A histidine sat on a target loop at the rim of this site, beside a hydrophobic pocket. The target was a proliferating cell nuclear antigen (PCNA) C-terminal domain-containing protein from a viral metagenome, possibly just one domain of it, and the binder was a nanobody.

Target: MKLIINDKIKKDAFISIFQLLKTSSSSIRLIFDKNYMYIQGMDKSHICLFDIKIFSSWFDNYELLENDISNISLCTQFFHNIISMTQDKHSLNIHYDNNPDAIFIDLICQQDGSDYNKYFRLPLTDYETESVLIPEVDYDAEFSISSKKFCELCSQLLIFGDVMNVKCNEDKIDLASTGVGGEMAVNIPIDDLSEFSISEGESINLSYSLNYIHKMCLTTKLSSEICLSISQELPLRIKYDLGSESYVTFFIAPRISDD

Starting nanobody: DVQLVESGGGLVQPGGSLRLSCAASGFISSLFQMGWFRQAPGKEREFIGAILVRSGFIFYAVSVKGRFTISRDNSKNTLYLQMNSLRPEDTAVYYCAAARRMPWPAAEGFDYWGQGTLVTVSS

No experiments stand behind these structures or binding outcomes; all are predictions. Numbering is sequential along each chain, not by an antibody scheme.

Initially, the binder's CDR3 placed Trp104 among target Met42, His46, Ile47, Cys48, Leu49, Pro235 and Phe251. CDR2 reached target Val132, Pro135 and Glu233, while framework Tyr60 and Val62 paired backbones with target Leu133 and Ser131. Each mutant was compared with the parent sequence, meaning the best binder so far.

## Mutant 1

Here's my read on Ser55Trp, Met102Leu and Glu108Tyr: a large predicted loss in affinity. CDR3 Met102 had rested against target Pro235 and Pro254, while the other two positions only grazed the target. No reliable pose emerged, so I couldn't assign blame, and the edits were dropped.

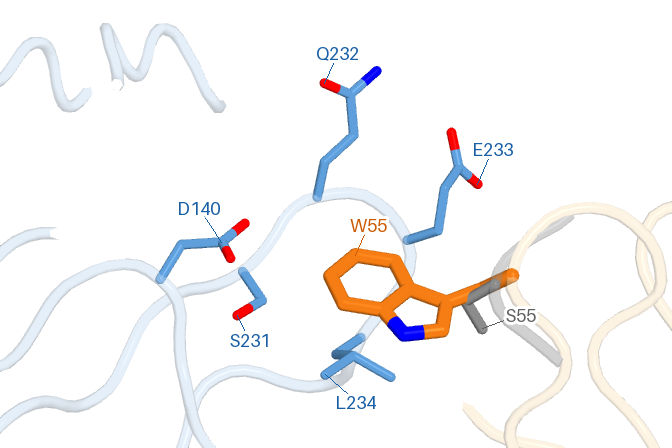
Ser55Trp overlaid on the parent pose near target Glu233 and Leu234, with the old side chain gray, the new one orange and target residues blue. Only one of the repeated predictions is pictured each time, with dashes for its possible hydrogen bonds; the description keeps to bonds found in a majority of the models.

## Mutant 2

The predicted consequence of Met102Leu and Ala106Ser was preserved binding. In CDR3, Leu102 stayed on target Pro235 and traded Pro254 for Ala253, while Ser106 added a hydrogen bond to target His46. These conservative edits seemed tolerated, but neither was kept.

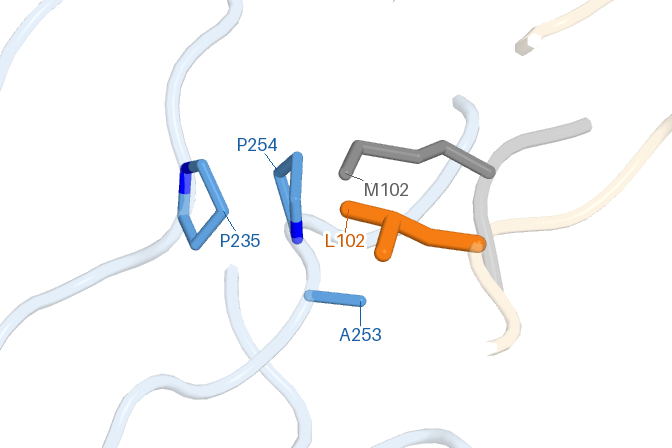
Met102Leu beside target Pro235, Ala253 and Pro254.

## Mutant 3

For Ile58Arg, Arg100Asn and Trp104Pro, the computed binding change was a large decrease, with no dependable pose. Proline has neither tryptophan's broad ring nor a backbone NH, so it probably could not reproduce the pocket packing and hydrogen bonds. The other two edits, at the interface's fringe, may also have contributed.

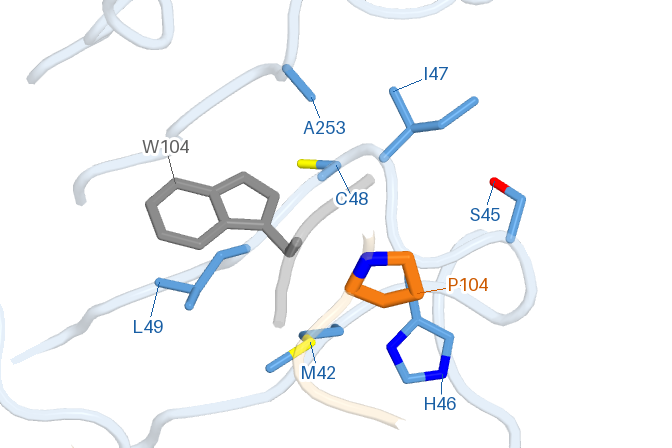
Trp104Pro overlaid on the parent pose among target Met42, His46, Ile47 and Leu49.

## Mutant 4

The Arg100Leu, Arg101Asn and Ala106Asn form was predicted to grip much more tightly, and became the parent sequence. In CDR3, Leu100 and Asn101 only brushed target Ile256, while Asn106 retained the contact with target His46. Elsewhere, binder Phe32 reached target Pro254, and binder Ser55 hydrogen-bonded to the backbone of target Glu233. That suggested a better overall fit, without singling out an edit.

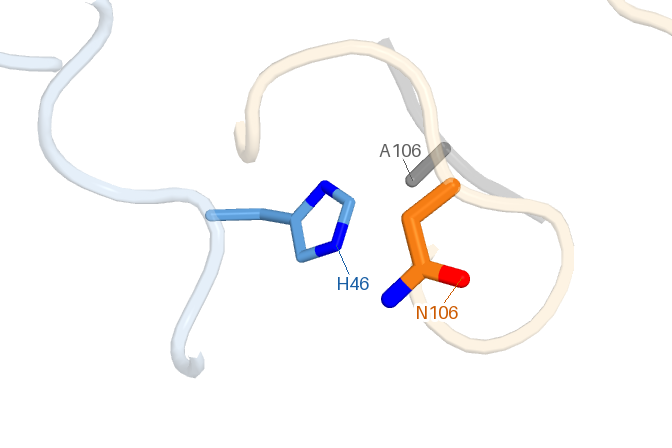
Ala106Asn beside target His46.

## Mutant 5

I read Leu52Arg with Phe59Leu as a large loss in predicted affinity. In CDR2, Leu52 had skimmed target Glu233 and Pro235, and Phe59 had leaned on target Val132. Crowding by arginine or loss of the aromatic ring could have hurt, but there was no trustworthy pose to check.

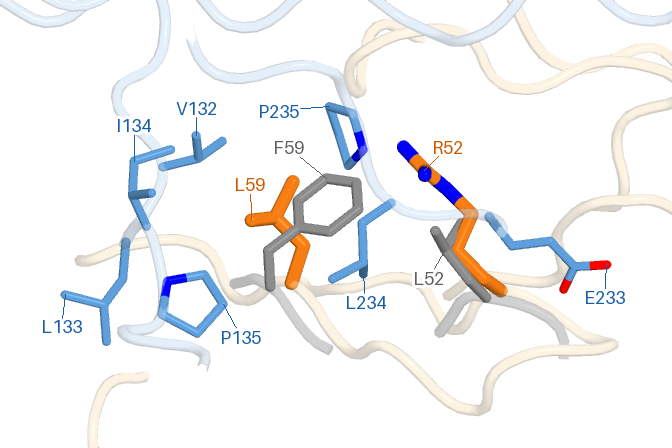
Phe59Leu and Leu52Arg with target Val132, Glu233 and Pro235.

## Mutant 6

Arg54Asn, Ser55Arg and Trp104Arg greatly weakened modelled binding and left the pose uncertain. In the parent sequence, CDR2 Arg54 and Ser55 had held target Glu233 through a salt bridge and a hydrogen bond. Besides replacing both, this mutant offered the hydrophobic pocket a charged side chain, which was probably costly.

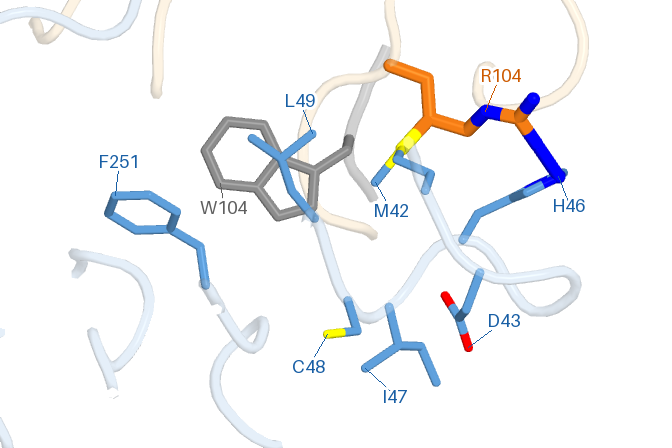
Trp104Arg with target Met42, His46, Leu49 and Phe251.

## Mutant 7

The predicted binding change for Ser55Gly, Phe57Ile and Ile58Val was a steep decrease. In CDR2, Gly55 lost the hydrogen bond to target Glu233, and Val58 remained peripheral. Ile57 still met target Pro135, Val137 and Leu234, though perhaps less snugly than a flat ring.

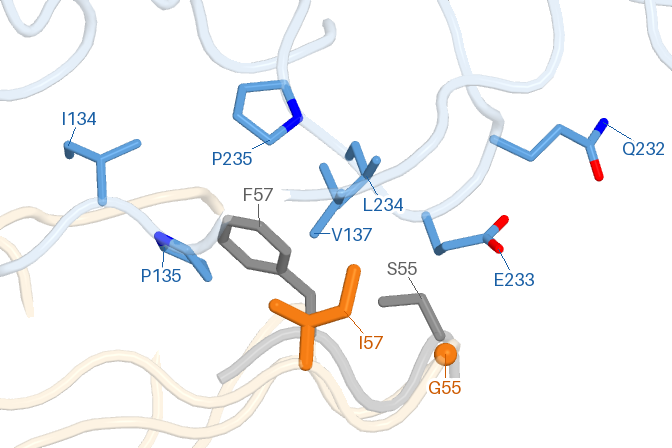
Phe57Ile and Ser55Gly near target Pro135, Val137, Glu233 and Leu234.

## Mutant 8

With Leu31Arg, Asn101Arg and Pro103Val, the binder was expected to hold on far more tightly, and all three edits were carried forward. CDR1 Arg31 and CDR3 Arg101 both lay against target Ile256, while Val103 only skirted the target's His46 loop. The arginines may have suited the target's acidic tail, though no edit was tested alone.

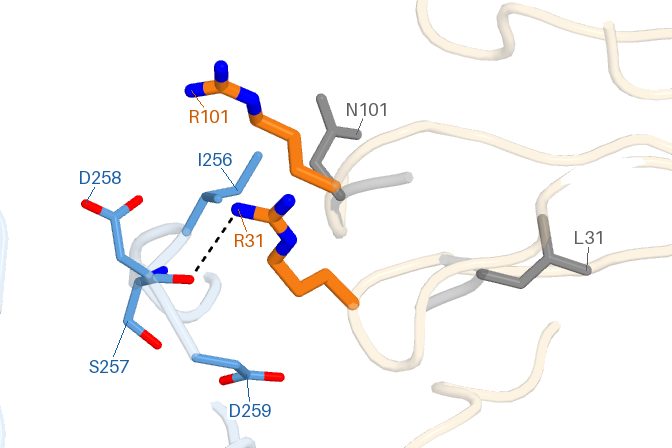
Asn101Arg and Leu31Arg near target Ile256, Asp258 and Asp259.

## Mutant 9

My read on Ser55Ala and Val103Ile was probably no real difference in predicted affinity, so the parent sequence stayed. Binder Ala55 still touched target Glu233 without the hydrogen bond, and binder Ile103 reached target His46. Either that bond mattered little or the added packing offset its loss.

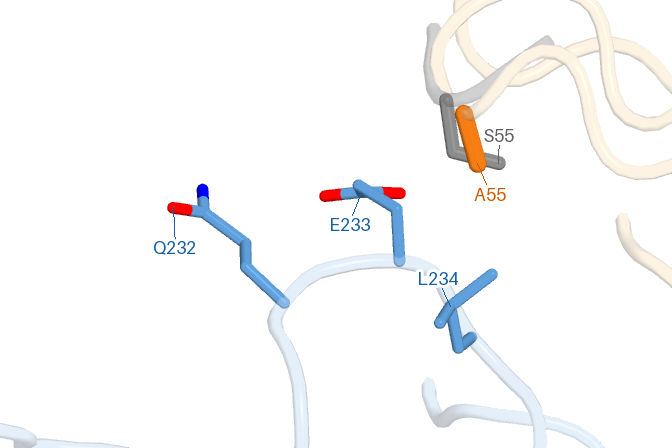
Ser55Ala beside target Gln232, Glu233 and Leu234.

## Mutant 10

The computed consequence of Ser30Gly, Phe59Glu and Arg101Tyr was much weaker binding, without a credible pose. CDR1 Ser30 had hydrogen-bonded to target Asp259, while binder Phe59 and Arg101 had covered target Val132 and Ile256, respectively. Putting a carboxylate against valine was one plausible problem.

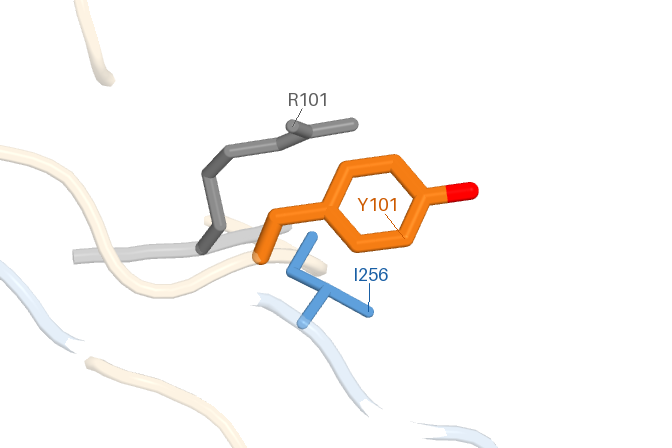
Arg101Tyr overlaid on the parent pose beside target Ile256.

## Mutant 11

For Leu52Tyr and Pro105Tyr, predicted binding fell sharply. Binder Tyr52 stayed marginal, while CDR3 Tyr105 added contact with target Leu49 and a hydrogen bond to the backbone of target Glu130. However, binder positions 104 and 105 both gave up hydrogen bonding from their backbones to the target His46 side chain, so the larger ring may have unsettled the loop.

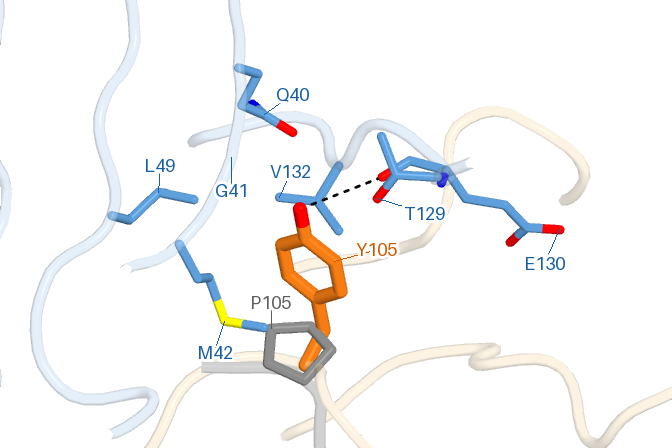
Pro105Tyr among target Met42, Leu49, Glu130 and Val132.

## Mutant 12

The Arg54His, Phe57Val and Pro105Val form was modelled as gripping far less tightly. Binder position 54 lost its salt bridges to target Glu233 and Asp259, Val57 fell short of target Pro235, and Val105 let go of target Val132 and His46. Lost charge pairing and thinner packing could both have contributed.

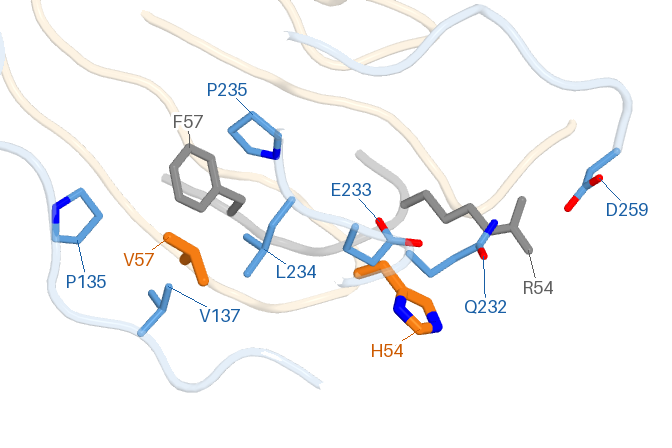
Phe57Val and Arg54His near target Pro135, Glu233, Pro235 and Asp259.

## Mutant 13

My take on Ile58Leu and Trp104Arg was a large predicted affinity loss, with no convincing pose. CDR2 Ile58 had hardly met target Pro135, so I mainly suspected the replacement of the pocket-filling tryptophan with a charge.

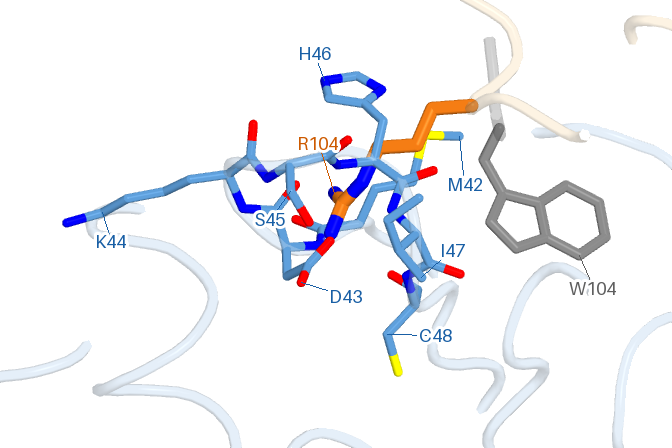
Trp104Arg overlaid on the parent pose near target Met42, His46, Ile47 and Cys48.

## Mutant 14

Ile28Thr, Asn106Ser and Asp111Glu left predicted binding about the same and were not kept. Binder Ser106 sat against target His46 as asparagine had. Positions 28 in CDR1 and 111 in CDR3 had no lasting target contact before or after.

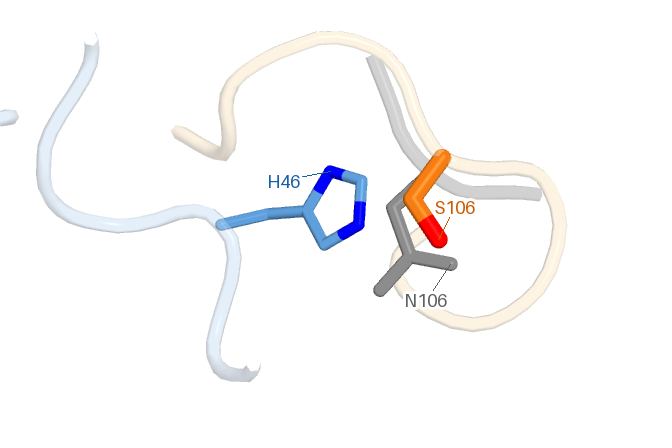
Asn106Ser beside target His46.

## Mutant 15

The computed change for Ser55Asn, Ile58Phe and Met102Val was a large drop in binding. Binder Asn55 hydrogen-bonded to target Glu233, and binder Phe58 stayed peripheral. Binder Val102 exchanged target Pro235 for Ile256, which binder Arg101 no longer packed against. Since leucine had been tolerated at 102, valine may have been too short.

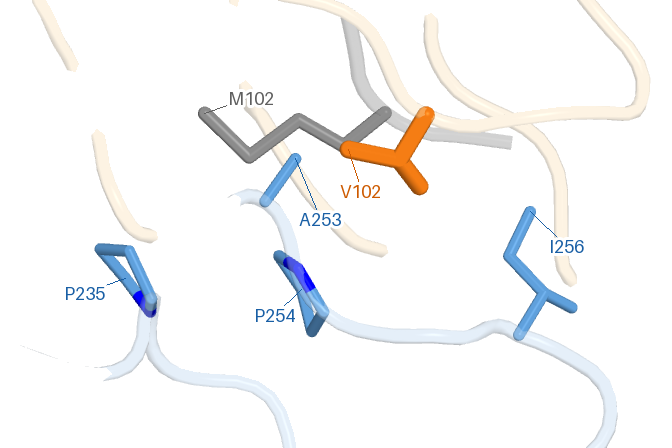
Met102Val with target Pro235, Ala253, Pro254 and Ile256.

## Mutant 16

Carrying Phe59Trp, Leu100Val and Asn106Thr, the binder had a much looser predicted grip. Each edited position kept its target neighbour: Val132, Ile256 (faintly) and His46, respectively. Binder Ser55 came away from target Glu233, but the contacts did not clearly explain so large a loss.

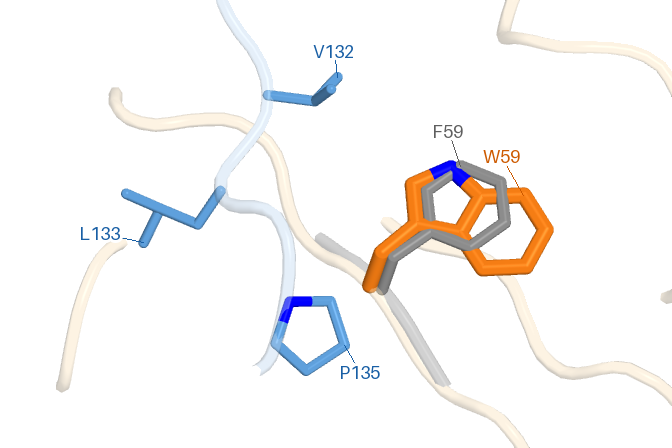
Phe59Trp near target Val132, Leu133 and Pro135.

## Mutant 17

I read Arg31Leu and Val103Thr as a gain in predicted affinity, and both were kept. Binder Leu31 gave up target Ile256, CDR3 Thr103 settled against target His46, and binder Phe32 picked up target Glu233 and Pro254. A small polar residue may have suited the histidine rim, though the two edits were not separated.

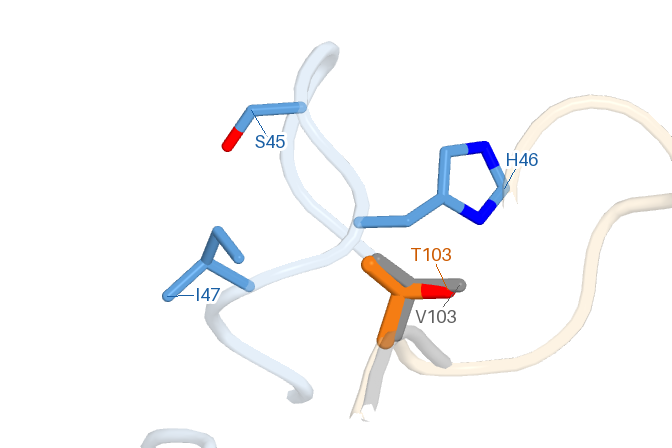
Val103Thr beside target Ser45, His46 and Ile47.

## What the predictions favored

Mutant 17 was the best overall, with a confident pose and far stronger predicted binding than the start. Positions 31 and 101 had reverted, leaving Arg100Leu, Pro103Thr and Ala106Asn as the net edits.

Final nanobody: DVQLVESGGGLVQPGGSLRLSCAASGFISSLFQMGWFRQAPGKEREFIGAILVRSGFIFYAVSVKGRFTISRDNSKNTLYLQMNSLRPEDTAVYYCAAALRMTWPNAEGFDYWGQGTLVTVSS

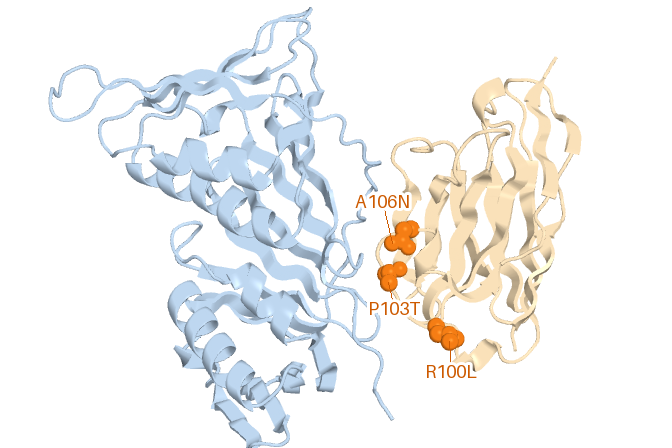
The final complex, with the target pale blue, the binder pale orange and side chains that differ from the start as orange spheres.

The predictions favored a binder with Trp104 in the hydrophobic pocket, Pro105 beside it, and compact residues such as Thr103 and Asn106 or Ser106 against target His46. Position 102 suited methionine or leucine, hydrophobes that reached target Pro235, and binder Arg101 covered target Ile256.

In CDR2, they favored Phe57 on the target's Pro135, Val137 and Leu234 patch, Phe59 on target Val132, and Arg54 paired with target Glu233. Serine or alanine fitted binder position 55, while the framework's backbone pairing through Tyr60 and Val62 persisted untested.

They disfavored mutants with proline or arginine at 104, tyrosine or valine at 105, valine at 102, or replacements for Arg54, Phe57 or Phe59. Because edits always came in groups, each of these preferences remained an inference, best supported at Trp104, where extensive contacts and repeated predicted losses agreed.